Designing a minibinder against a Micromonosporaceae ATP-binding protein

A leucine sits on a helix at this site, offering a hydrophobic surface among aspartates, a glutamate and a histidine. It belongs to the target, an ATP-binding protein from Micromonosporaceae, whose sequence here may cover just one domain.

Target sequence: MGEDRQPQRDRASPPSAGPEAADLLDEPFTAATVTELRHLLAAHVASSGLTGDPADDFVLAVHELVTNAVRHGGGIGRLHLSRCDGVLRCTVTDYGAGQDDVPVDLPDADVPGGRGLWLAHHLTGTLALRRRPDGLAATVSAHLPAAPPDAGTGVGATRRG

Starting binder, 87 residues: QEEEEEEEEEEEEEFRRNKKDAKFFFKRLKYKIAMASDPEEAIEIAQEELEDFIESANITNPEFIERLKFVAAEVIEKFLRKLRRKQ

Computed backbone of the complex, before any changes:
């Protein structure tokens, strides 16, 4: 296994219905790859147009979910980043104990993994937890800024840096 | 001479990457320490987070590790001053 490049992922999904939906990243991870995954996530978040503090907060929130999966879940997980209708959404699945797909309340911060979940929710306000047959799925979201118009009537609008 | 130059460029690139990672680490650390209920818990949180960051980011440069420890100690000290003022 002395490969210089990762093999091409063979999970090619057709584009989702609707012109604004796109799968941006779909990666398995382990404890050994969490920092590389964070860098990869940050690059895709930036390419989606989310920058500055909101991007940093989103990446940090996702990293807390990834760390939870490694430390307090099954030790492995999967990260799925997608964009739909101006919303960037990231779901981390930990492959822990499974159940039928049901929503789950945020646990107390002092249980194992609870501080990370609370931080992810604090940073985004969007944390949603669902217990699924393939483990706990934790999702955070961010609204993307509107695409800048061509050099036209929108040129005079104040924009954030 | 050229080998020394390449080593310096690689060290500079590693330092820039590690600086970005360190900024991420300290933002995370500040949030986590703020959840501590007492000074001993804050120190334990900081030690765990620092060790995890060094391991997961595969940080081996001893000067960079010492810099991380120094800044983490400053974060803890600032937090502890806030706790003392509230008493």
């Amino acid at each position: 296994m002395g490969e210089d490049r990762q093999p091409q992922r063979d999970r090619a999904s057709p584009p989702s219905a609707g012109p604004e939906a796109a799968d941006l990243l779909d990666e398995p991870f382990t404890a050994a790859t969490v920092t590389e995954l964070r860098h990869l996530l940050a690059a895709h978040v930036a390419s989606s147009g989310l920058t500055g503090d909101p991007a940093d907060d989103f990446v940090l929130a996702v990293h807390e979910l990834v760390t939870n999966a490694v430390r307090h879940g099954g030790g492995i997980g999967r990260l799925h980043l997608s964009r739909c209708d101006g919303v960037l959404r990231c779901t981390v699945t930990d492959y822990g104990a499974g159940q039928d797909d049901v929503p789950v309340d945020l646990p107390d911060a002092d249980v194992p993994g609870g501080r990370g979940l609370w931080l992810a929710h604090h940073l985004t306000g969007t944390l949603a937890l669902r217990r699924r047959p393939d483990g706990l799925a934790a999702t955070v979201s961010a609204h993307l800024p509107a695409a800048p118009p061509d050099a036209g009537t929108g040129v005079g609008a104040t924009r954030r840096g | 001479q050229e080998e020394e130059e390449e080593e310096e460029e690689e060290e500079e690139e590693e330092f820039r990457r590690n600086k970005k990672d360190a900024k991420f680490f300290f933002k995370r650390l500040k949030y986590k320490i703020a959840m501590a209920s007492d000074p001993e818990e804050a120190i334990e949180i900081a030690q765990e987070e620092l060790e995890d960051f060094i391991e997961s980011a595969n940080i081996t440069n001893p000067e960079f590790i010492e810099r991380l420890k120094f800044v983490a100690a400053e974060v803890i000290e600032k937090f502890l001053r806030k706790l003392r003022r509230k008493q």

All structures and outcomes here are computed predictions, and binding has not been measured.

That leucine is the target's Leu60. The binder's first helix lies across it, while its second helix reaches the target's Thr35, Arg71 and Arg115. Each variant makes changes to the baseline, meaning the best binder so far, which at first is the starting design.

1. D21S and E41D alter both binder helices. Asp21, in the first, forms a salt bridge with the target's Arg38 and a hydrogen bond to its His39; Glu41, in the second, pairs with the target's Arg115. The variant is predicted to bind far worse than the baseline and is dropped. It has no reliable placement on the target. Serine removes a charge and aspartate shortens a side chain, so either salt bridge could suffer.

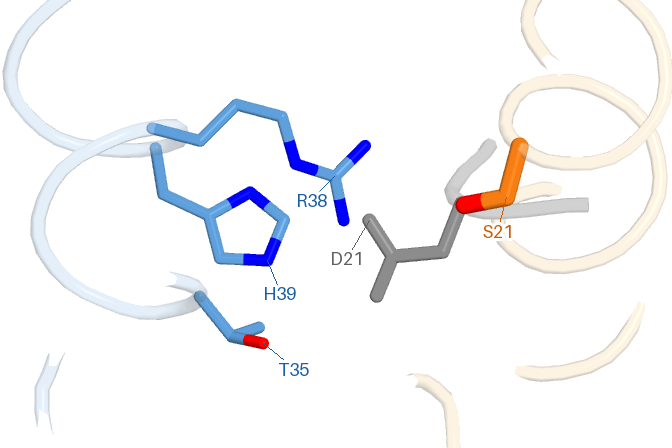
D21S is shown near the target's Thr35, Arg38 and His39, with the old side chain gray, the new one orange and target residues blue. In every panel, a dashed line is a polar contact in that particular model; only those that persist from model to model count as bonds in the text.

2. E41L and E49F put hydrophobic residues in place of second-helix glutamates that pair with the target's Arg115 and Arg71, respectively. Predicted binding is far worse, and the baseline stays. The complex is too uncertain to show new contacts. Neither replacement can balance an arginine's charge, a plausible cost, though the share of each change is unknown.

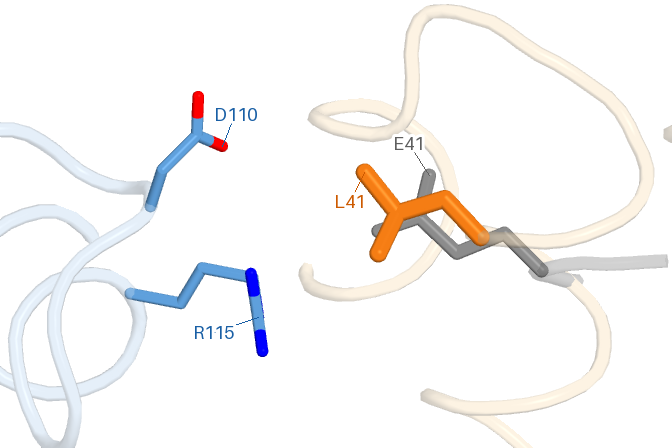
E41L is shown beside the target's Asp110 and Arg115.

3. K27N replaces a first-helix lysine that bridges to the target's Asp57 and rests against its Leu60. This variant is predicted to bind about as well as the baseline, which is retained. Asn27 makes no lasting contact with the target, and the binder's Arg28 stops packing against the target's Glu64. The lysine's contacts apparently add little, perhaps because water competes well with an exposed salt bridge.

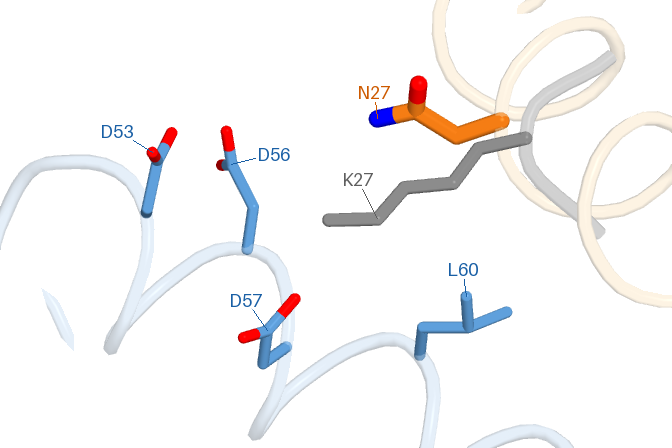
K27N appears with the target's Asp53, Asp56, Asp57 and Leu60.

4. R28K exchanges one positive residue for another in the first helix. Arg28 lies against the target's Leu60, His63 and Glu64, forming a salt bridge with the last, and sits near the like-charged target Arg71. The variant is predicted to bind worse, so arginine stays. Lys28 still touches Leu60 and Glu64 but loses the bridge and the His63 contact. Arginine's longer reach and broad guanidinium group probably matter beyond charge alone.

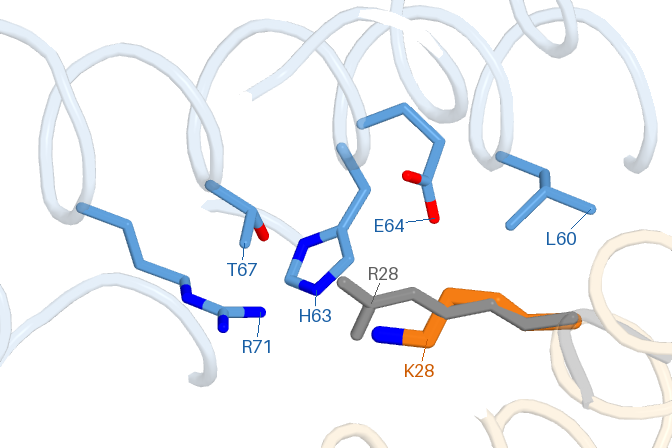
R28K is drawn among the target's Leu60, His63, Glu64 and Arg71.

5. D21A and E41W replace the binder's Asp21, partner of the target's Arg38 and His39, and its Glu41, partner of the target's Arg115. The pair is predicted to bind far worse than the baseline and is discarded. No dependable bound arrangement emerges. Lost charge pairing may again be responsible, but neither position has been changed alone.

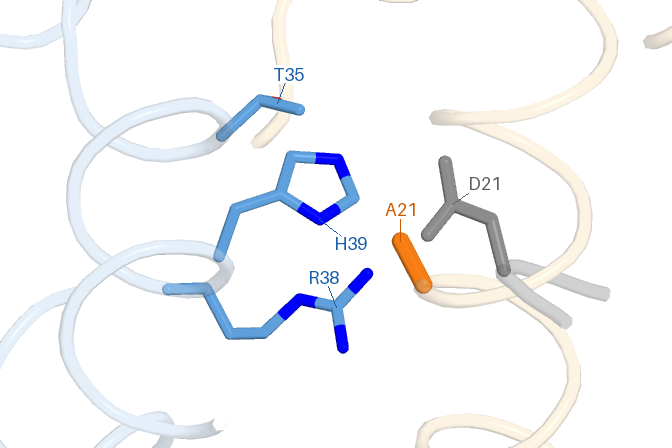
D21A is shown with the target's Thr35, Arg38 and His39.

6. Y31Q replaces a first-helix tyrosine nestled among the target's Leu60, Leu119, His122 and Leu123. With this single change the design is predicted to bind far worse, and the baseline stands. Where Gln31 would sit is uncertain. A flexible, polar amide is probably a poor substitute for an aromatic ring on this leucine-rich patch.

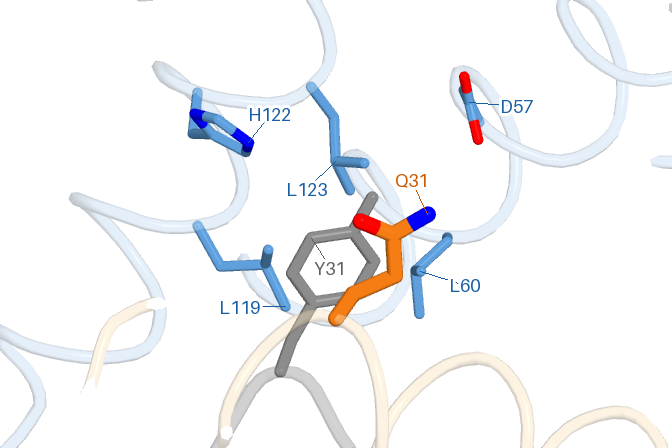
Y31Q appears with the target's Leu60, Leu119, His122 and Leu123.

7. F24P and R28H both fall in the first helix. Phe24 contacts the target's Arg38, Val59, Leu60 and His63, while Arg28 shares Leu60 and His63 and bridges to the target's Glu64. The prediction is for far worse binding, so neither change is kept. The binder cannot be placed with confidence. Proline tends to break helices and histidine is shorter than arginine and mostly neutral, so both could contribute.

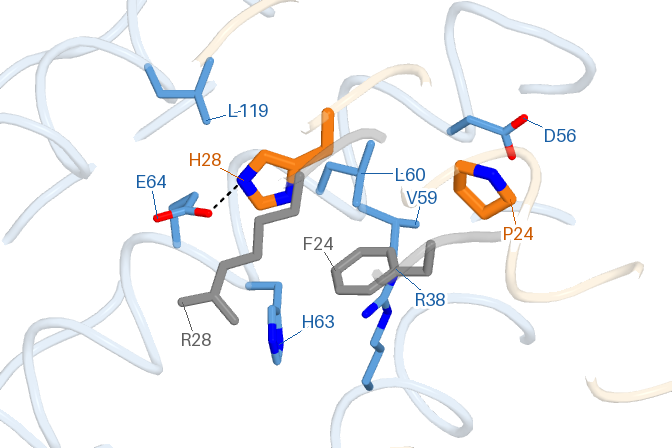
F24P and R28H are drawn with the target's Arg38, Val59, Leu60, His63 and Glu64.

8. F24L and I45T replace the binder ring that meets the target's Arg38, Val59, Leu60 and His63, and a second-helix isoleucine lying against the target's Arg115. This variant is predicted to bind far worse, leaving the baseline in place. Its contacts cannot be read reliably. Both changes reduce nonpolar surface, which may loosen packing at either spot.

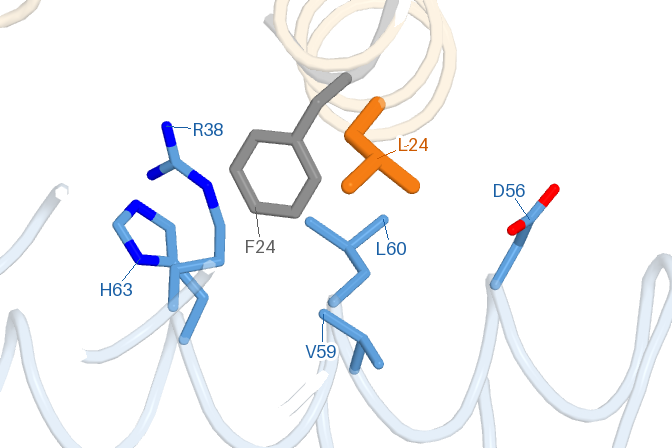
F24L is shown among the target's Arg38, Val59, Leu60 and His63.

9. F24M alone puts a flexible methionine where the binder's phenylalanine touches the target's Arg38, Val59, Leu60 and His63. Binding is predicted to be far worse, and Phe24 remains. There is no trustworthy bound structure to inspect. Since methionine is also hydrophobic, the result suggests that the ring's flat, rigid shape matters.

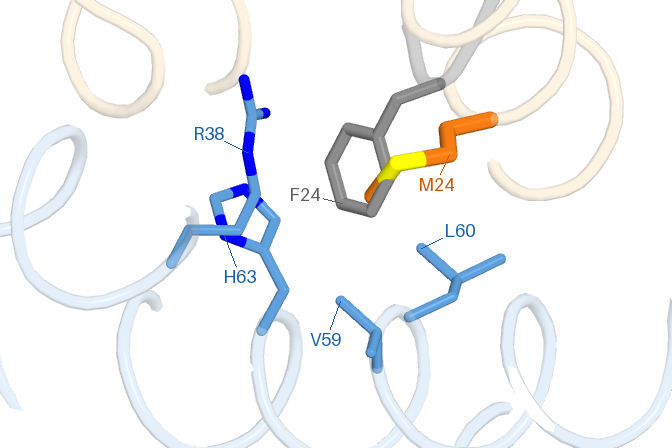
F24M appears beside the target's Arg38, Val59, Leu60 and His63.

10. K27R replaces the binder lysine that pairs with the target's Asp57 and leans on its Leu60. The variant is predicted to bind better and becomes the baseline. Arg27 keeps those contacts, adds salt bridges to the target's Asp53 and Asp56, and lies against Asp56, which also pairs with the binder's Lys23. A guanidinium group donates hydrogen bonds in several directions, so it likely suits this acidic cluster better than lysine or asparagine does.

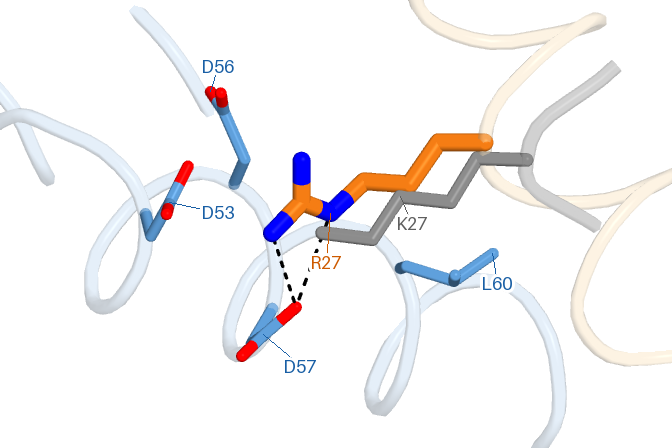
K27R is drawn with the target's Asp53, Asp56, Asp57 and Leu60.

11. R27K and Y31F restore the lysine and remove the tyrosine hydroxyl. In the baseline, Arg27 engages the target's aspartate cluster, and Tyr31 meets its Leu60, Leu119, His122 and Leu123. The combination is predicted to bind worse and is set aside. Lys27 bridges only to Asp57, while Phe31 keeps Leu119 and His122, leaves Leu60 and Leu123, and gains the target's Trp118. Undoing K27R could account for the decline, so the hydroxyl's value remains open.

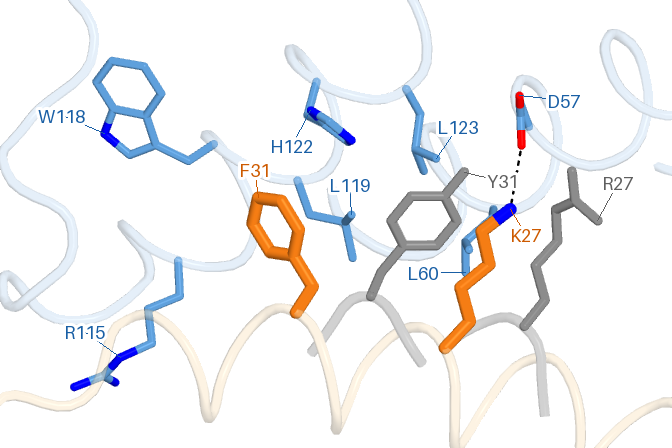
R27K and Y31F are shown with the target's Asp57, Leu60, Trp118, Leu119, His122 and Leu123.

12. F24N puts a small polar amide in place of the binder's Phe24, which in this baseline touches the target's Arg38, Leu60 and His63. Far worse binding is predicted, and the change is dropped. Asn24 reaches only Leu60. The binder also loses the hydrogen bond from Asp21 to the target's His39, and the salt bridges from Lys23 and Arg27 to the target's Asp56 and Asp53, respectively. The ring may both fill this spot and steady neighboring contacts.

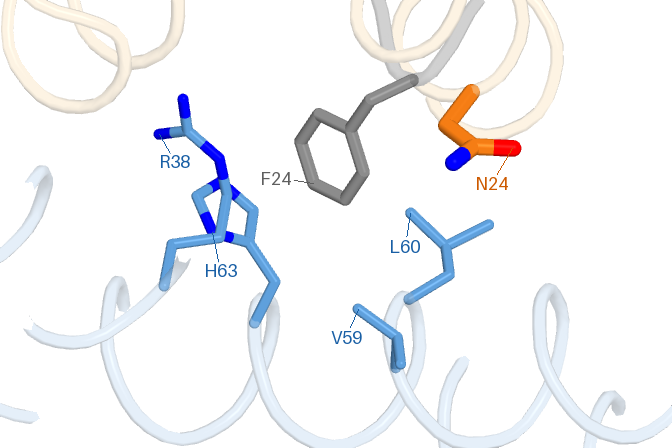
F24N appears with the target's Arg38, Val59, Leu60 and His63.

13. R28V and D52E involve both binder helices. Arg28 here touches the target's Leu60, hydrogen-bonds to its His63 and bridges to its Glu64; Asp52, in the second helix, pairs with the target's Arg71. The variant is predicted to bind worse, so the baseline holds. Glu52 preserves the Arg71 pairing, but Val28 retains only Leu60, and the binder's Arg27 releases the target's Asp53. Lost polar contacts at position 28 are the likelier cause, although the changes are not separated.

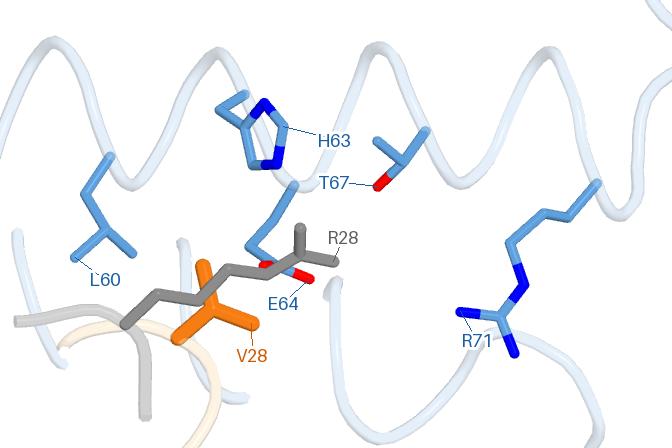
R28V is drawn beside the target's Leu60, His63, Glu64 and Arg71.

14. R27H and R28Y put rings in place of adjacent binder arginines, which bridge to the target's aspartate cluster and Glu64, respectively. Predicted binding is worse, and both arginines stay. His27 only grazes the target's Leu60. Tyr28 lies against the target's Leu60, His63 and Glu64, with a hydrogen bond to Glu64 replacing the salt bridge. The binder's Glu48 and Glu49 gain bridges to the target's Arg71, apparently too little to offset the positive charge lost along the acidic helix.

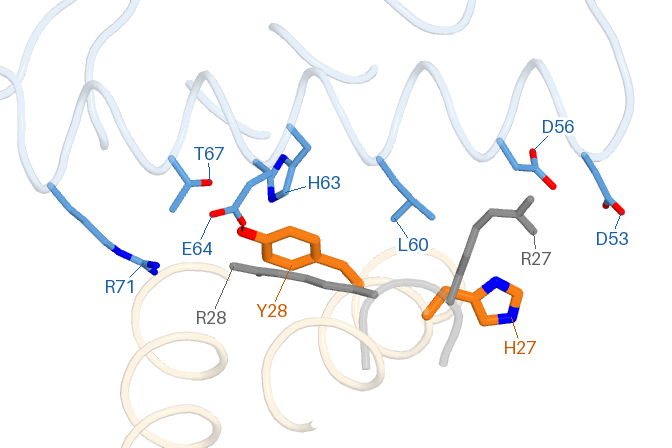
R27H and R28Y are shown with the target's Asp53, Asp56, Leu60, His63, Glu64 and Arg71.

15. K32H and A57Q replace a first-helix lysine, which bridges to the target's Glu64 and touches its Leu119, and a second-helix alanine that just brushes the target's Thr35. This variant is predicted to bind better, and both changes are kept. His32 fits against the target's Glu64 and Arg115 and hydrogen-bonds to both, while Gln57 hydrogen-bonds to Thr35. The binder's Glu49 regains its bridge to the target's Arg71, although the bridges to the target's Asp53 and Asp56 disappear. Histidine can both donate and accept hydrogen bonds, which may suit a spot between opposite charges, but either change could supply the gain.

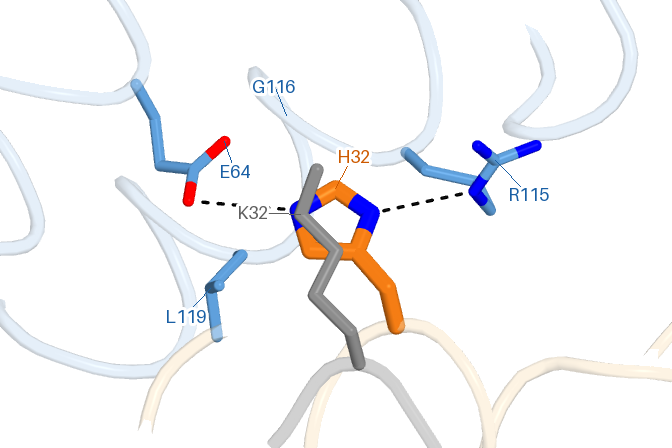
K32H appears among the target's Glu64, Arg115, Gly116 and Leu119.

The best design overall is variant 15, carrying K27R, K32H and A57Q. It is predicted to bind far better than the starting design, and its interface is modelled with confidence.

Final sequence: QEEEEEEEEEEEEEFRRNKKDAKFFFRRLKYHIAMASDPEEAIEIAQEELEDFIESQNITNPEFIERLKFVAAEVIEKFLRKLRRKQ

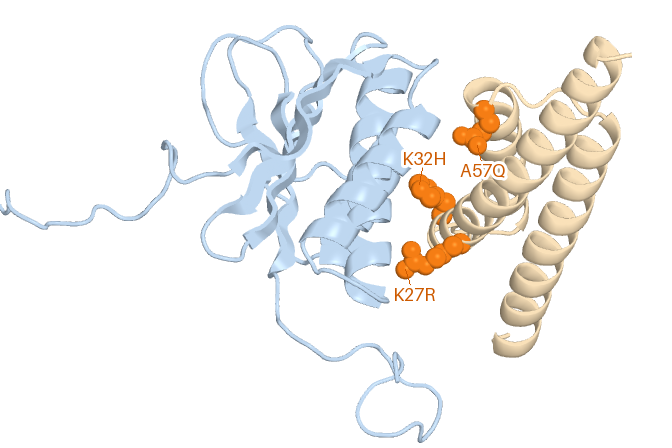
The final complex is shown with the target pale blue, the binder pale orange and the side chains that differ from the start as orange spheres.

For this target, the predictions favor a helix that sets aromatic rings around the target's Leu60, with polar partners alongside. Binder position 24 prefers phenylalanine, against the target's Arg38, Leu60 and His63; methionine and asparagine each carry a large predicted cost. Position 31 favors tyrosine over glutamine on the target's Leu119, His122 and Leu123, with phenylalanine unresolved. Arginine is preferred to lysine at both position 27, facing the target's Asp56 and Asp57, and position 28, facing its Glu64.

Around this core, the predictions favor the binder's His32 and Gln57 as a pair of hydrogen-bonding changes. They also support keeping acidic residues at binder positions 21, 49 and 52, opposite the target's Arg38 and Arg71, and leaving Glu41 and Ile45 in place, though that evidence comes only from combined changes. What they disfavor is removing either aromatic ring, shortening or neutralizing the central arginines and, less certainly, placing proline in the first helix or hydrophobic residues where acids meet the target's arginines.